# A nanobody against a polyhydroxyalkanoic acid system protein

A lone phenylalanine sits on a helix among the leucines and methionines of this binding site. The target is a polyhydroxyalkanoic acid system protein from Novosphingobium.

Target sequence: MDIAIPHSLGRVEAKRRIEVGLPKLAAHIPGGGSLASEWAGDYVLNMTITALGSRIPVSLTIEEDRLSGSLEVPALMRMMQGQVAEFVKLSAGKMLDKP

Starting nanobody: EVQLVESGGGLVQPGGSLTLSCAASGFTFSIKTMAWYRQAPGKKRELVAGINSGGSTSYMDSVKGRFTISRDNAKNSVYLQMNSLRAEDTAVYYCATIEIKITGSGFPVLRLLWGQGTLVTVSS

Structure prediction before any mutation:
């Protein structure tokens, strides 16, 4: 599924805030979950969230006026995809907020 | 406080049926996704079935066609109808819901909340 999170930071500042925030996000994953991430390009972040008994691939692209992203929710978990998307949106919004 | 109380477990023969119930309190039930998980001895807890607030459902492959999840928002309850039961369905069954909680740091946490479980034993 696709998500979008508007911002007015420009892509360079948005990337900086995400880089600072990723360790903080990883520290807030509850026991039994994890976050792995890597940059696929200067402005594309690939992540894997292990939570709810499943691995959930997430791809975020940093744009000048928004984050655009996709979540690959397994079919068994499709009824939970709204909550996963909301978690990603809230986490991204917090990372884009001032540190 | 969030509470989830499962009931309806018991001993049943292969091919038999059981209905599990889960009574929920401490949150706005009608807007929450609900799920059933199970844990067999020596195995990891696994997602069996889920139902969202709009009534859309999903099932693990091994229970499709045999199990039906349903909800009654007026009674704050979720159900699992289990038919054509097999020995491999023997497990503790847990009712669960997803919670997003904002921590003191402002970062969200995504977690499952569980009941105490109800035992289903399928045996001759």
């Amino acid at each position: 599924m696709d998500i979008a999170i508007p911002h007015s930071l420009g892509r360079v500042e948005a990337k900086r805030r995400i880089e600072v925030g990723l360790p903080k996000l990883a520290a807030h994953i509850p026991g039994g979950g994890s976050l792995a991430s890597e940059w696929a390009g200067d402005y594309v972040l690939n992540m894997t969230i292990t939570a709810l008994g499943s691995r959930i691939p997430v791809s975020l692209t940093i744009e000048e006026d928004r984050l655009s992203g996709s979540l690959e929710v397994p079919a068994l978990m499709r009824m939970m995809q709204g909550q996963v998307a909301e978690f990603v949106k809230l986490s991204a919004g917090k990372m884009l907020d001032k540190p | 406080e969030v509470q989830l109380v499962e009931s309806g477990g018991g001993l049943v023969q292969p091919g038999g049926s059981l209905t599990l119930s889960c009574a929920a309190s401490g949150f706005t039930f009608s807007i929450k996704t609900m799920a059933w998980y199970r844990q067999a001895p020596g195995k990891k807890r696994e997602l069996v079935a889920g139902i969202n607030s709009g009534g859309s459902t999903s099932y693990m492959d091994s229970v499709k066609g045999r199990f039906t999840i349903s909800r009654d928002n007026a009674k704050n309850s979720v159900y699992l109808q289990m038919n054509s039961l097999r020995a491999e369905d023997t497990a503790v069954y847990y009712c669960a819901t997803i919670e997003i909680k904002i921590t003191g740091s402002g970062f969200p946490v995504l977690r499952l909340l569980w009941g105490q479980g109800t035992l289903v034993t399928v045996s001759s």

All structures and outcomes here are computed predictions, untested by experiment. Numbering is sequential along each chain. Every replacement is made in the best binder so far, the incumbent, and carries forward only if its variant takes over that role.

## Serine 58 to threonine

Q: In CDR2, Ser58 touches target Leu76 and hydrogen-bonds to its backbone. Does threonine favour or disfavour binding?

A: It disfavours predicted binding. No reliable pose emerges, so contacts cannot explain why.

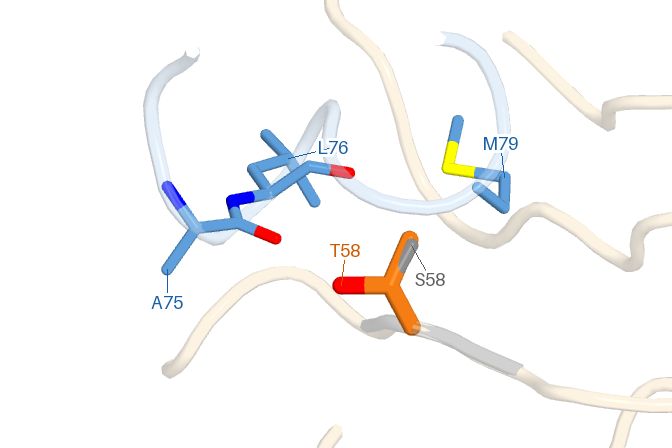
Serine 58 to threonine, overlaid on the earlier pose near target Leu76 and Met79, with the old side chain gray, the new orange and the target blue. Here and below, any dashes link polar atoms that lie close in one sampled model; a bond that most other predictions lack is treated as absent in the text.

## Serine 105 to aspartate, phenylalanine 107 to tryptophan

Q: In CDR3, Ser105 hydrogen-bonds to target His28, while Phe107 meets target Lys24, Leu25, His28, Lys94 and Met95. True or false: aspartate and tryptophan, respectively, would favour binding?

A: True, as modelled, and this variant becomes the incumbent. Asp105 makes a backbone hydrogen bond with target Lys94, Trp107 adds target Ser91, and binder Thr103 leaves target His28. The larger ring may fit better between the helices, but neither replacement can be credited alone.

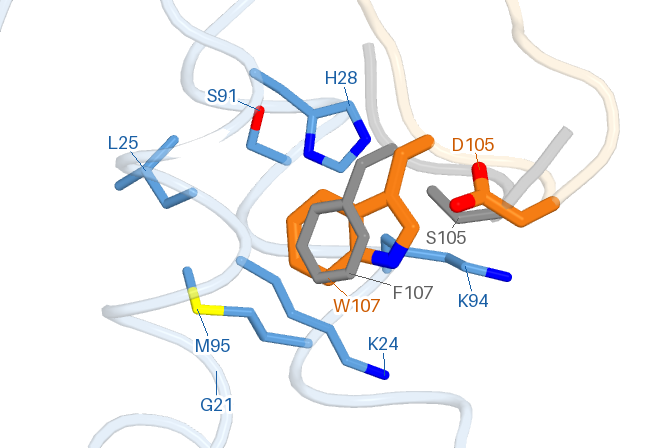
Serine 105 to aspartate and phenylalanine 107 to tryptophan, near target His28, Ser91 and Lys94.

## Proline 108 to leucine

Q: Pro108 in CDR3 rests against target Phe87, Leu90 and Ser91. Does leucine help or harm?

A: It greatly harms predicted binding, and the pose is uncertain. Proline's rigid ring may be needed to shape the loop.

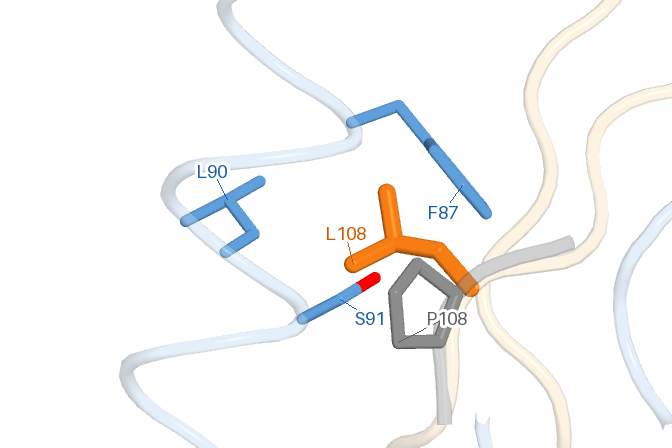
Proline 108 to leucine, near target Phe87, Leu90 and Ser91.

## Alanine 35 to glycine

Q: Ala35 in CDR1 only grazes target Met80. Does glycine cost anything?

A: Yes, predicted binding falls. Gly35 has no stable target contact, and binder Ser58 and Met60 respectively lose a hydrogen bond and packing with target Leu76. Alanine's methyl may support the surrounding surface.

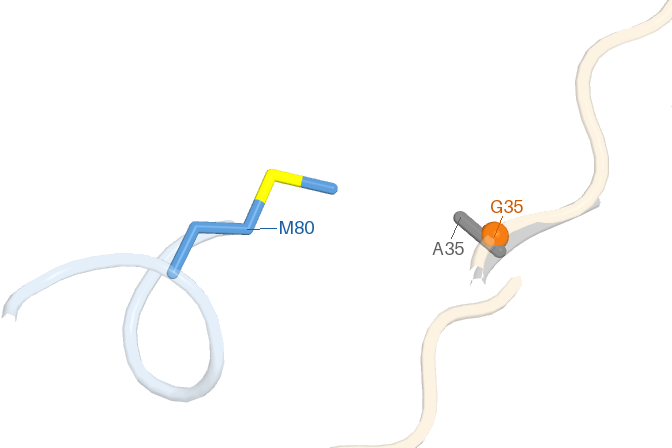
Alanine 35 to glycine, near target Met80.

## Leucine 110 to methionine

Q: Leu110 in CDR3 contacts target Leu52 and Phe87. Is methionine favourable or unfavourable?

A: Unfavourable, the prediction says. Both contacts remain, so branched leucine may simply fit more snugly.

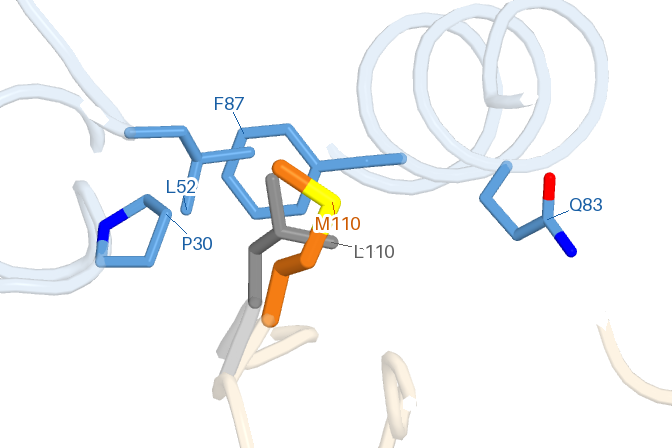
Leucine 110 to methionine, near target Leu52 and Phe87.

## Valine 109 to isoleucine

Q: Val109 in CDR3 leans on target His28. True or false: isoleucine would improve binding?

A: False; computed binding is about the same. Isoleucine keeps that contact, and its extra carbon finds no new partner.

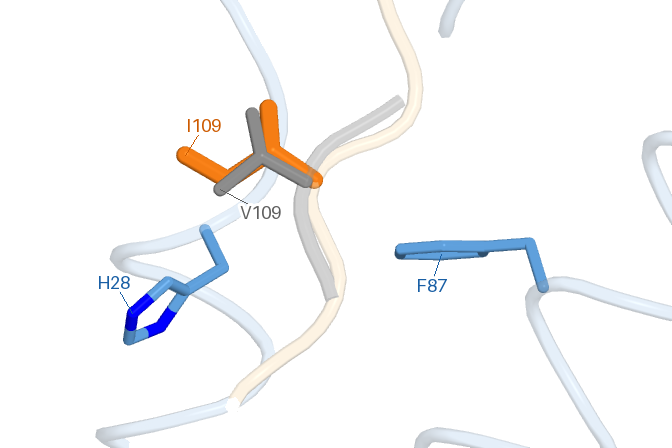
Valine 109 to isoleucine, near target His28 and Phe87.

## Aspartate 105 to asparagine

Q: Binder Asp105 makes a backbone hydrogen bond with target Lys94. Does asparagine help or harm?

A: Neither, really, in the prediction. Asparagine keeps that bond and adds one to target His28. The negative charge appears dispensable.

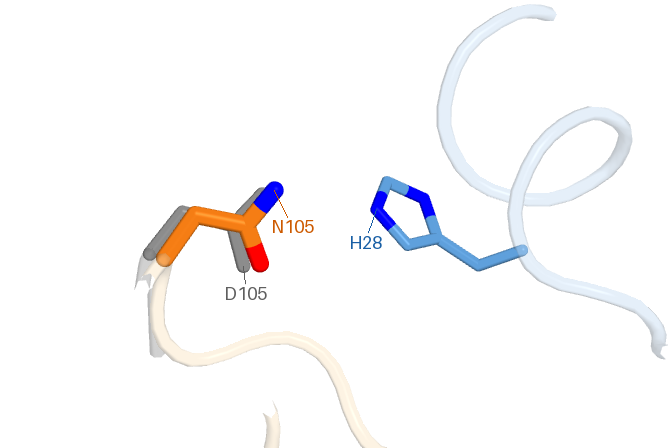
Aspartate 105 to asparagine, near target His28.

## Serine 58 to tryptophan

Q: Binder Ser58 sits against target Leu76, bonded to its backbone. Is there a cost to tryptophan?

A: Yes, a large predicted loss, with no dependable pose. Since threonine also fares worse, space here is probably tight.

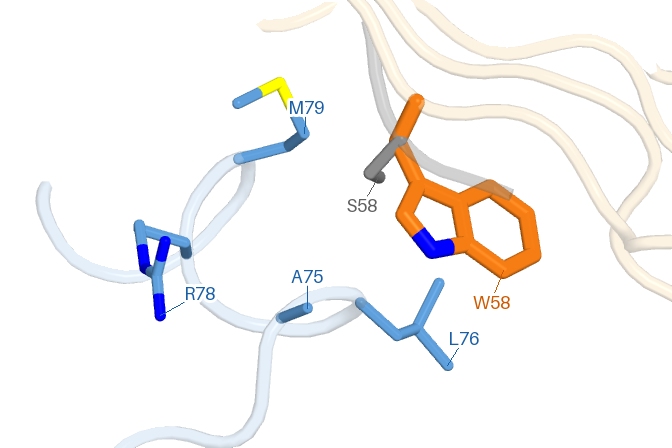
Serine 58 to tryptophan, near target Leu76, Arg78 and Met79.

## Threonine 33 to valine, serine 58 to threonine

Q: Thr33 in CDR1 touches target Met79, hydrogen-bonding to its backbone and to target Gln83; binder Ser58 bonds to target Leu76. Do valine and threonine, respectively, favour or disfavour binding?

A: They disfavour modelled binding. Both still touch the target, but all three hydrogen bonds vanish. Valine lacks the necessary hydroxyl, though its share of the loss is unclear.

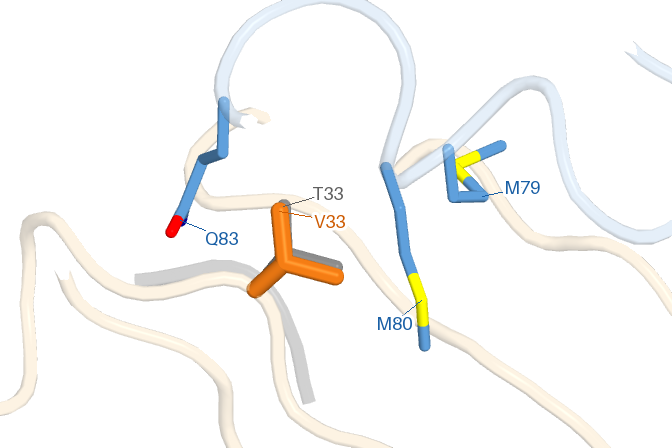
Threonine 33 to valine, near target Met79, Met80 and Gln83.

## Leucine 112 to asparagine

Q: Leu112 in CDR3 touches target Leu52. True or false: asparagine would favour binding?

A: True; predicted binding improves, making this the incumbent. Asn112 contacts target Ala51 and Leu52 and hydrogen-bonds to the latter's backbone. A small amide plausibly suits the backbone available where this strand ends.

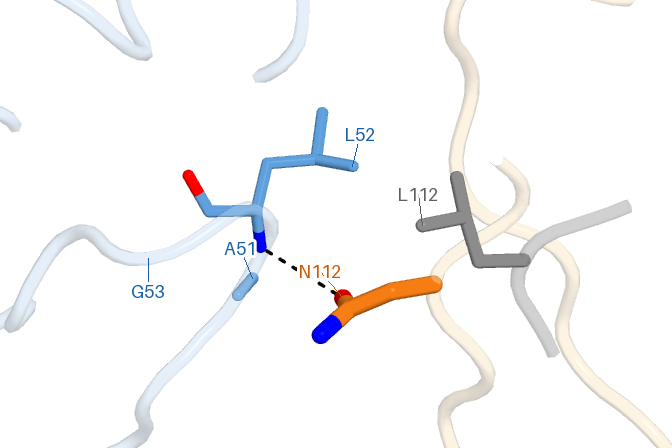
Leucine 112 to asparagine, near target Ala51, Leu52 and Gly53.

## Proline 108 to leucine, alongside Asn112

Q: Binder Pro108 still meets target Phe87, Leu90 and Ser91. Does leucine help or harm this incumbent?

A: It severely harms computed binding. Leucine loses target Ser91, and the backbone bond with target Lys94 shifts from binder Asp105 to Gly106, suggesting a rearranged loop.

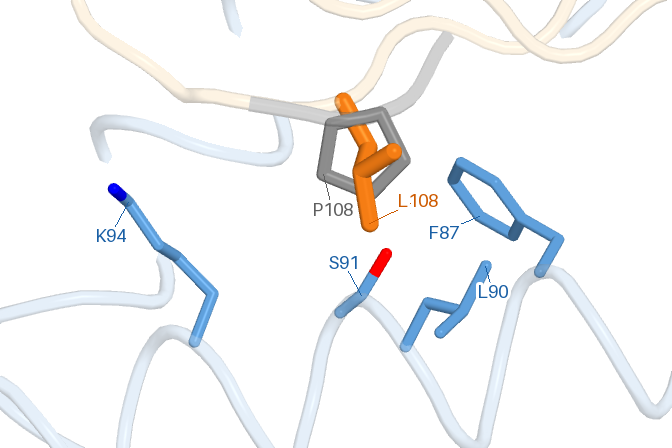
Proline 108 to leucine, near target Phe87, Ser91 and Lys94.

## Threonine 97 to aspartate

Q: Thr97 in CDR3 brushes target Leu52, Met80 and Gln83. Does aspartate cost any binding?

A: Yes, a great deal, as modelled. Asp97 holds no steady contact, and binder Thr33 loses its bond to target Met79. A charge may be poorly tolerated beside this hydrophobic patch.

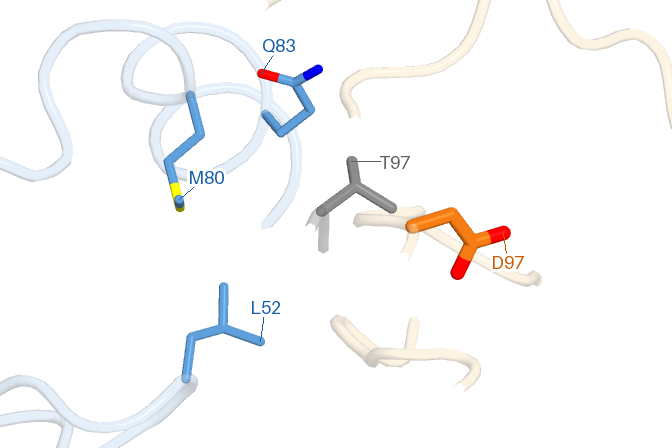
Threonine 97 to aspartate, near target Leu52, Met80 and Gln83.

## Asparagine 112 to phenylalanine

Q: Binder Asn112 touches target Ala51 and Leu52, bonding to the latter's backbone. Is phenylalanine favourable or unfavourable?

A: Strongly unfavourable for predicted binding. Only the packing against target Leu52 survives here. The ring cannot replace the hydrogen bond and may be too bulky.

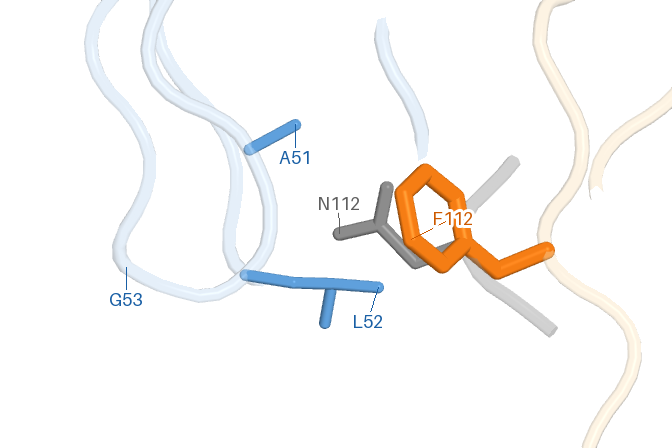
Asparagine 112 to phenylalanine, near target Ala51 and Leu52.

## Isoleucine 98 to histidine

Q: Ile98 in CDR3 contacts target Leu52, Met80 and Gln83, with a backbone hydrogen bond to the last. True or false: histidine would improve binding?

A: False; binding is expected to weaken. Histidine loses both interactions with target Gln83, and its polar ring may fit poorly against the two hydrophobic partners that remain.

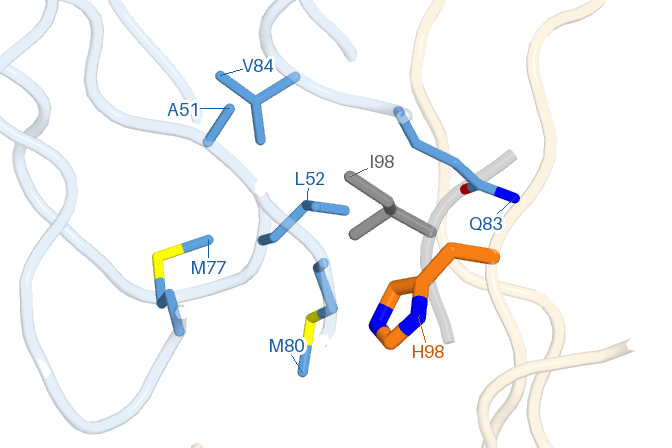
Isoleucine 98 to histidine, near target Leu52, Met80 and Gln83.

## Leucine 110 to alanine, asparagine 112 to methionine

Q: Binder Leu110 now touches target Phe87, while Asn112 engages target Ala51 and Leu52. Do alanine and methionine, respectively, help or harm?

A: Together they harm predicted binding. Ala110 contacts target Leu52 and Phe87, while Met112 merely skims that leucine, without a hydrogen bond. Either replacement could be responsible.

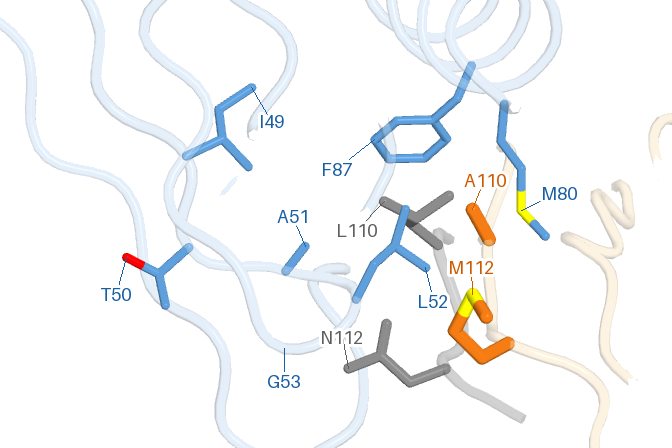
Leucine 110 to alanine and asparagine 112 to methionine, near target Ala51, Leu52 and Phe87.

## Threonine 97 to tyrosine

Q: Binder Thr97 lightly touches target Leu52, Met80 and Gln83. Does tyrosine carry a cost?

A: Yes, modelled binding drops. Tyrosine finds no lasting target contact, suggesting that a small, neutral residue better suits the base of CDR3.

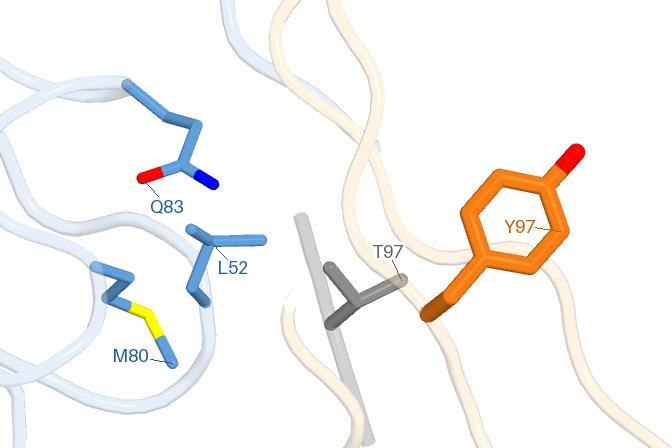
Threonine 97 to tyrosine, near target Leu52, Met80 and Gln83.

## Isoleucine 98 to proline

Q: Binder Ile98 meets target Leu52, Met80 and Gln83, with a backbone bond to the last. Does proline favour or disfavour binding?

A: It favours predicted binding and joins the incumbent. Pro98 keeps target Leu52 and Gln83 without the hydrogen bond, while framework Tyr37 and Leu47 gain target Met80 and Met77, respectively. The compact ring may stiffen the loop and let the framework settle closer.

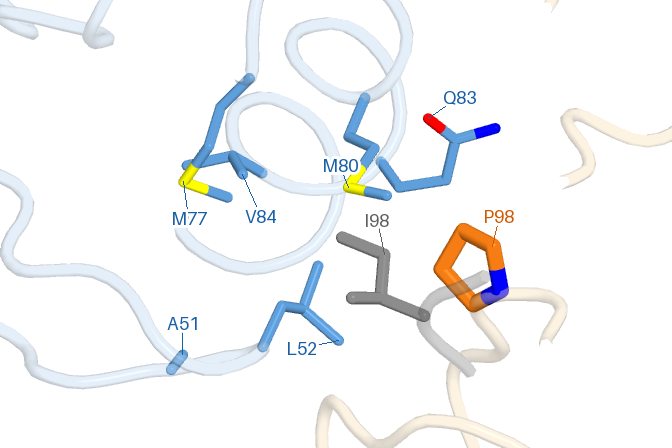
Isoleucine 98 to proline, near target Leu52, Met80 and Gln83.

## Arginine 111 to glutamine

Q: Arg111 in CDR3 scarcely reaches target Pro30 and Leu52. True or false: glutamine would favour binding?

A: False; predicted binding hardly changes. Glutamine is equally peripheral, which probably explains the tie.

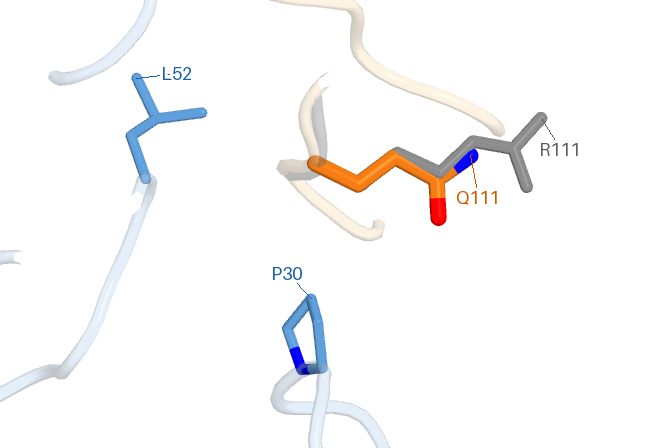
Arginine 111 to glutamine, near target Pro30 and Leu52.

## Serine 56 to valine, arginine 111 to glutamine

Q: Ser56 in CDR2 touches target Met79, and binder Arg111 grazes target Pro30 and Leu52. Do valine and glutamine, respectively, help or harm?

A: Neither, as computed. Val56 trades target Met79 for Arg78, apparently an even exchange, and Gln111 stays marginal.

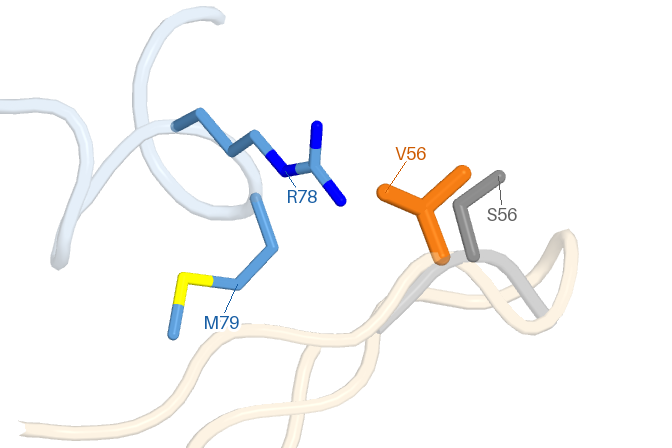
Serine 56 to valine, near target Arg78 and Met79.

## What the predictions favour

The best design carries serine 105 to aspartate, phenylalanine 107 to tryptophan, leucine 112 to asparagine and isoleucine 98 to proline. It is predicted to bind far better than the start, with a confidently modelled interface.

Final sequence: EVQLVESGGGLVQPGGSLTLSCAASGFTFSIKTMAWYRQAPGKKRELVAGINSGGSTSYMDSVKGRFTISRDNAKNSVYLQMNSLRAEDTAVYYCATPEIKITGDGWPVLRNLWGQGTLVTVSS

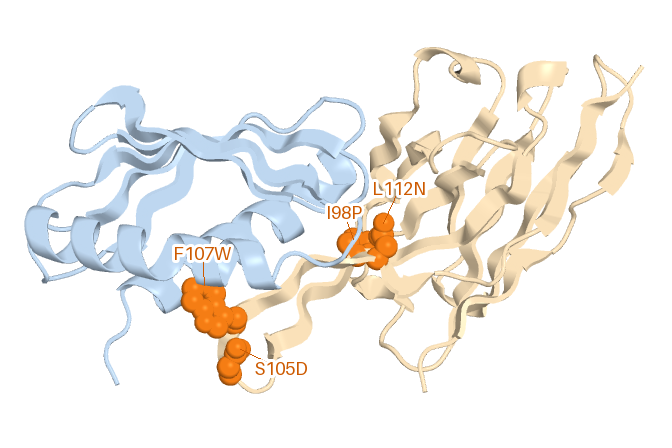
The final complex, with the target pale blue, the binder pale orange and the changed side chains as orange spheres.

The predictions favour a CDR3 that lays hydrophobic side chains across the target's helices: a large aromatic at 107 between target His28 and Lys94, proline at 108 and leucine at 110 against target Phe87, and valine or isoleucine at 109. Near target Leu52 they prefer proline at 98 and a small amide at 112, although the amide's hydrogen bond is absent from the final model. Position 105 accepts aspartate or asparagine.

Elsewhere, binder Thr33, Tyr37 and Ser58 offer hydroxyls to the target's backbone, while framework Leu47 and Met60 cover target Leu76. Binder positions 56 and 111 tolerate the replacements tried. The predictions argue against enlarging Ser58, removing Ala35's methyl, giving up Pro108, placing charge or bulk at 97, and putting histidine at 98 or a large hydrophobic residue at 112.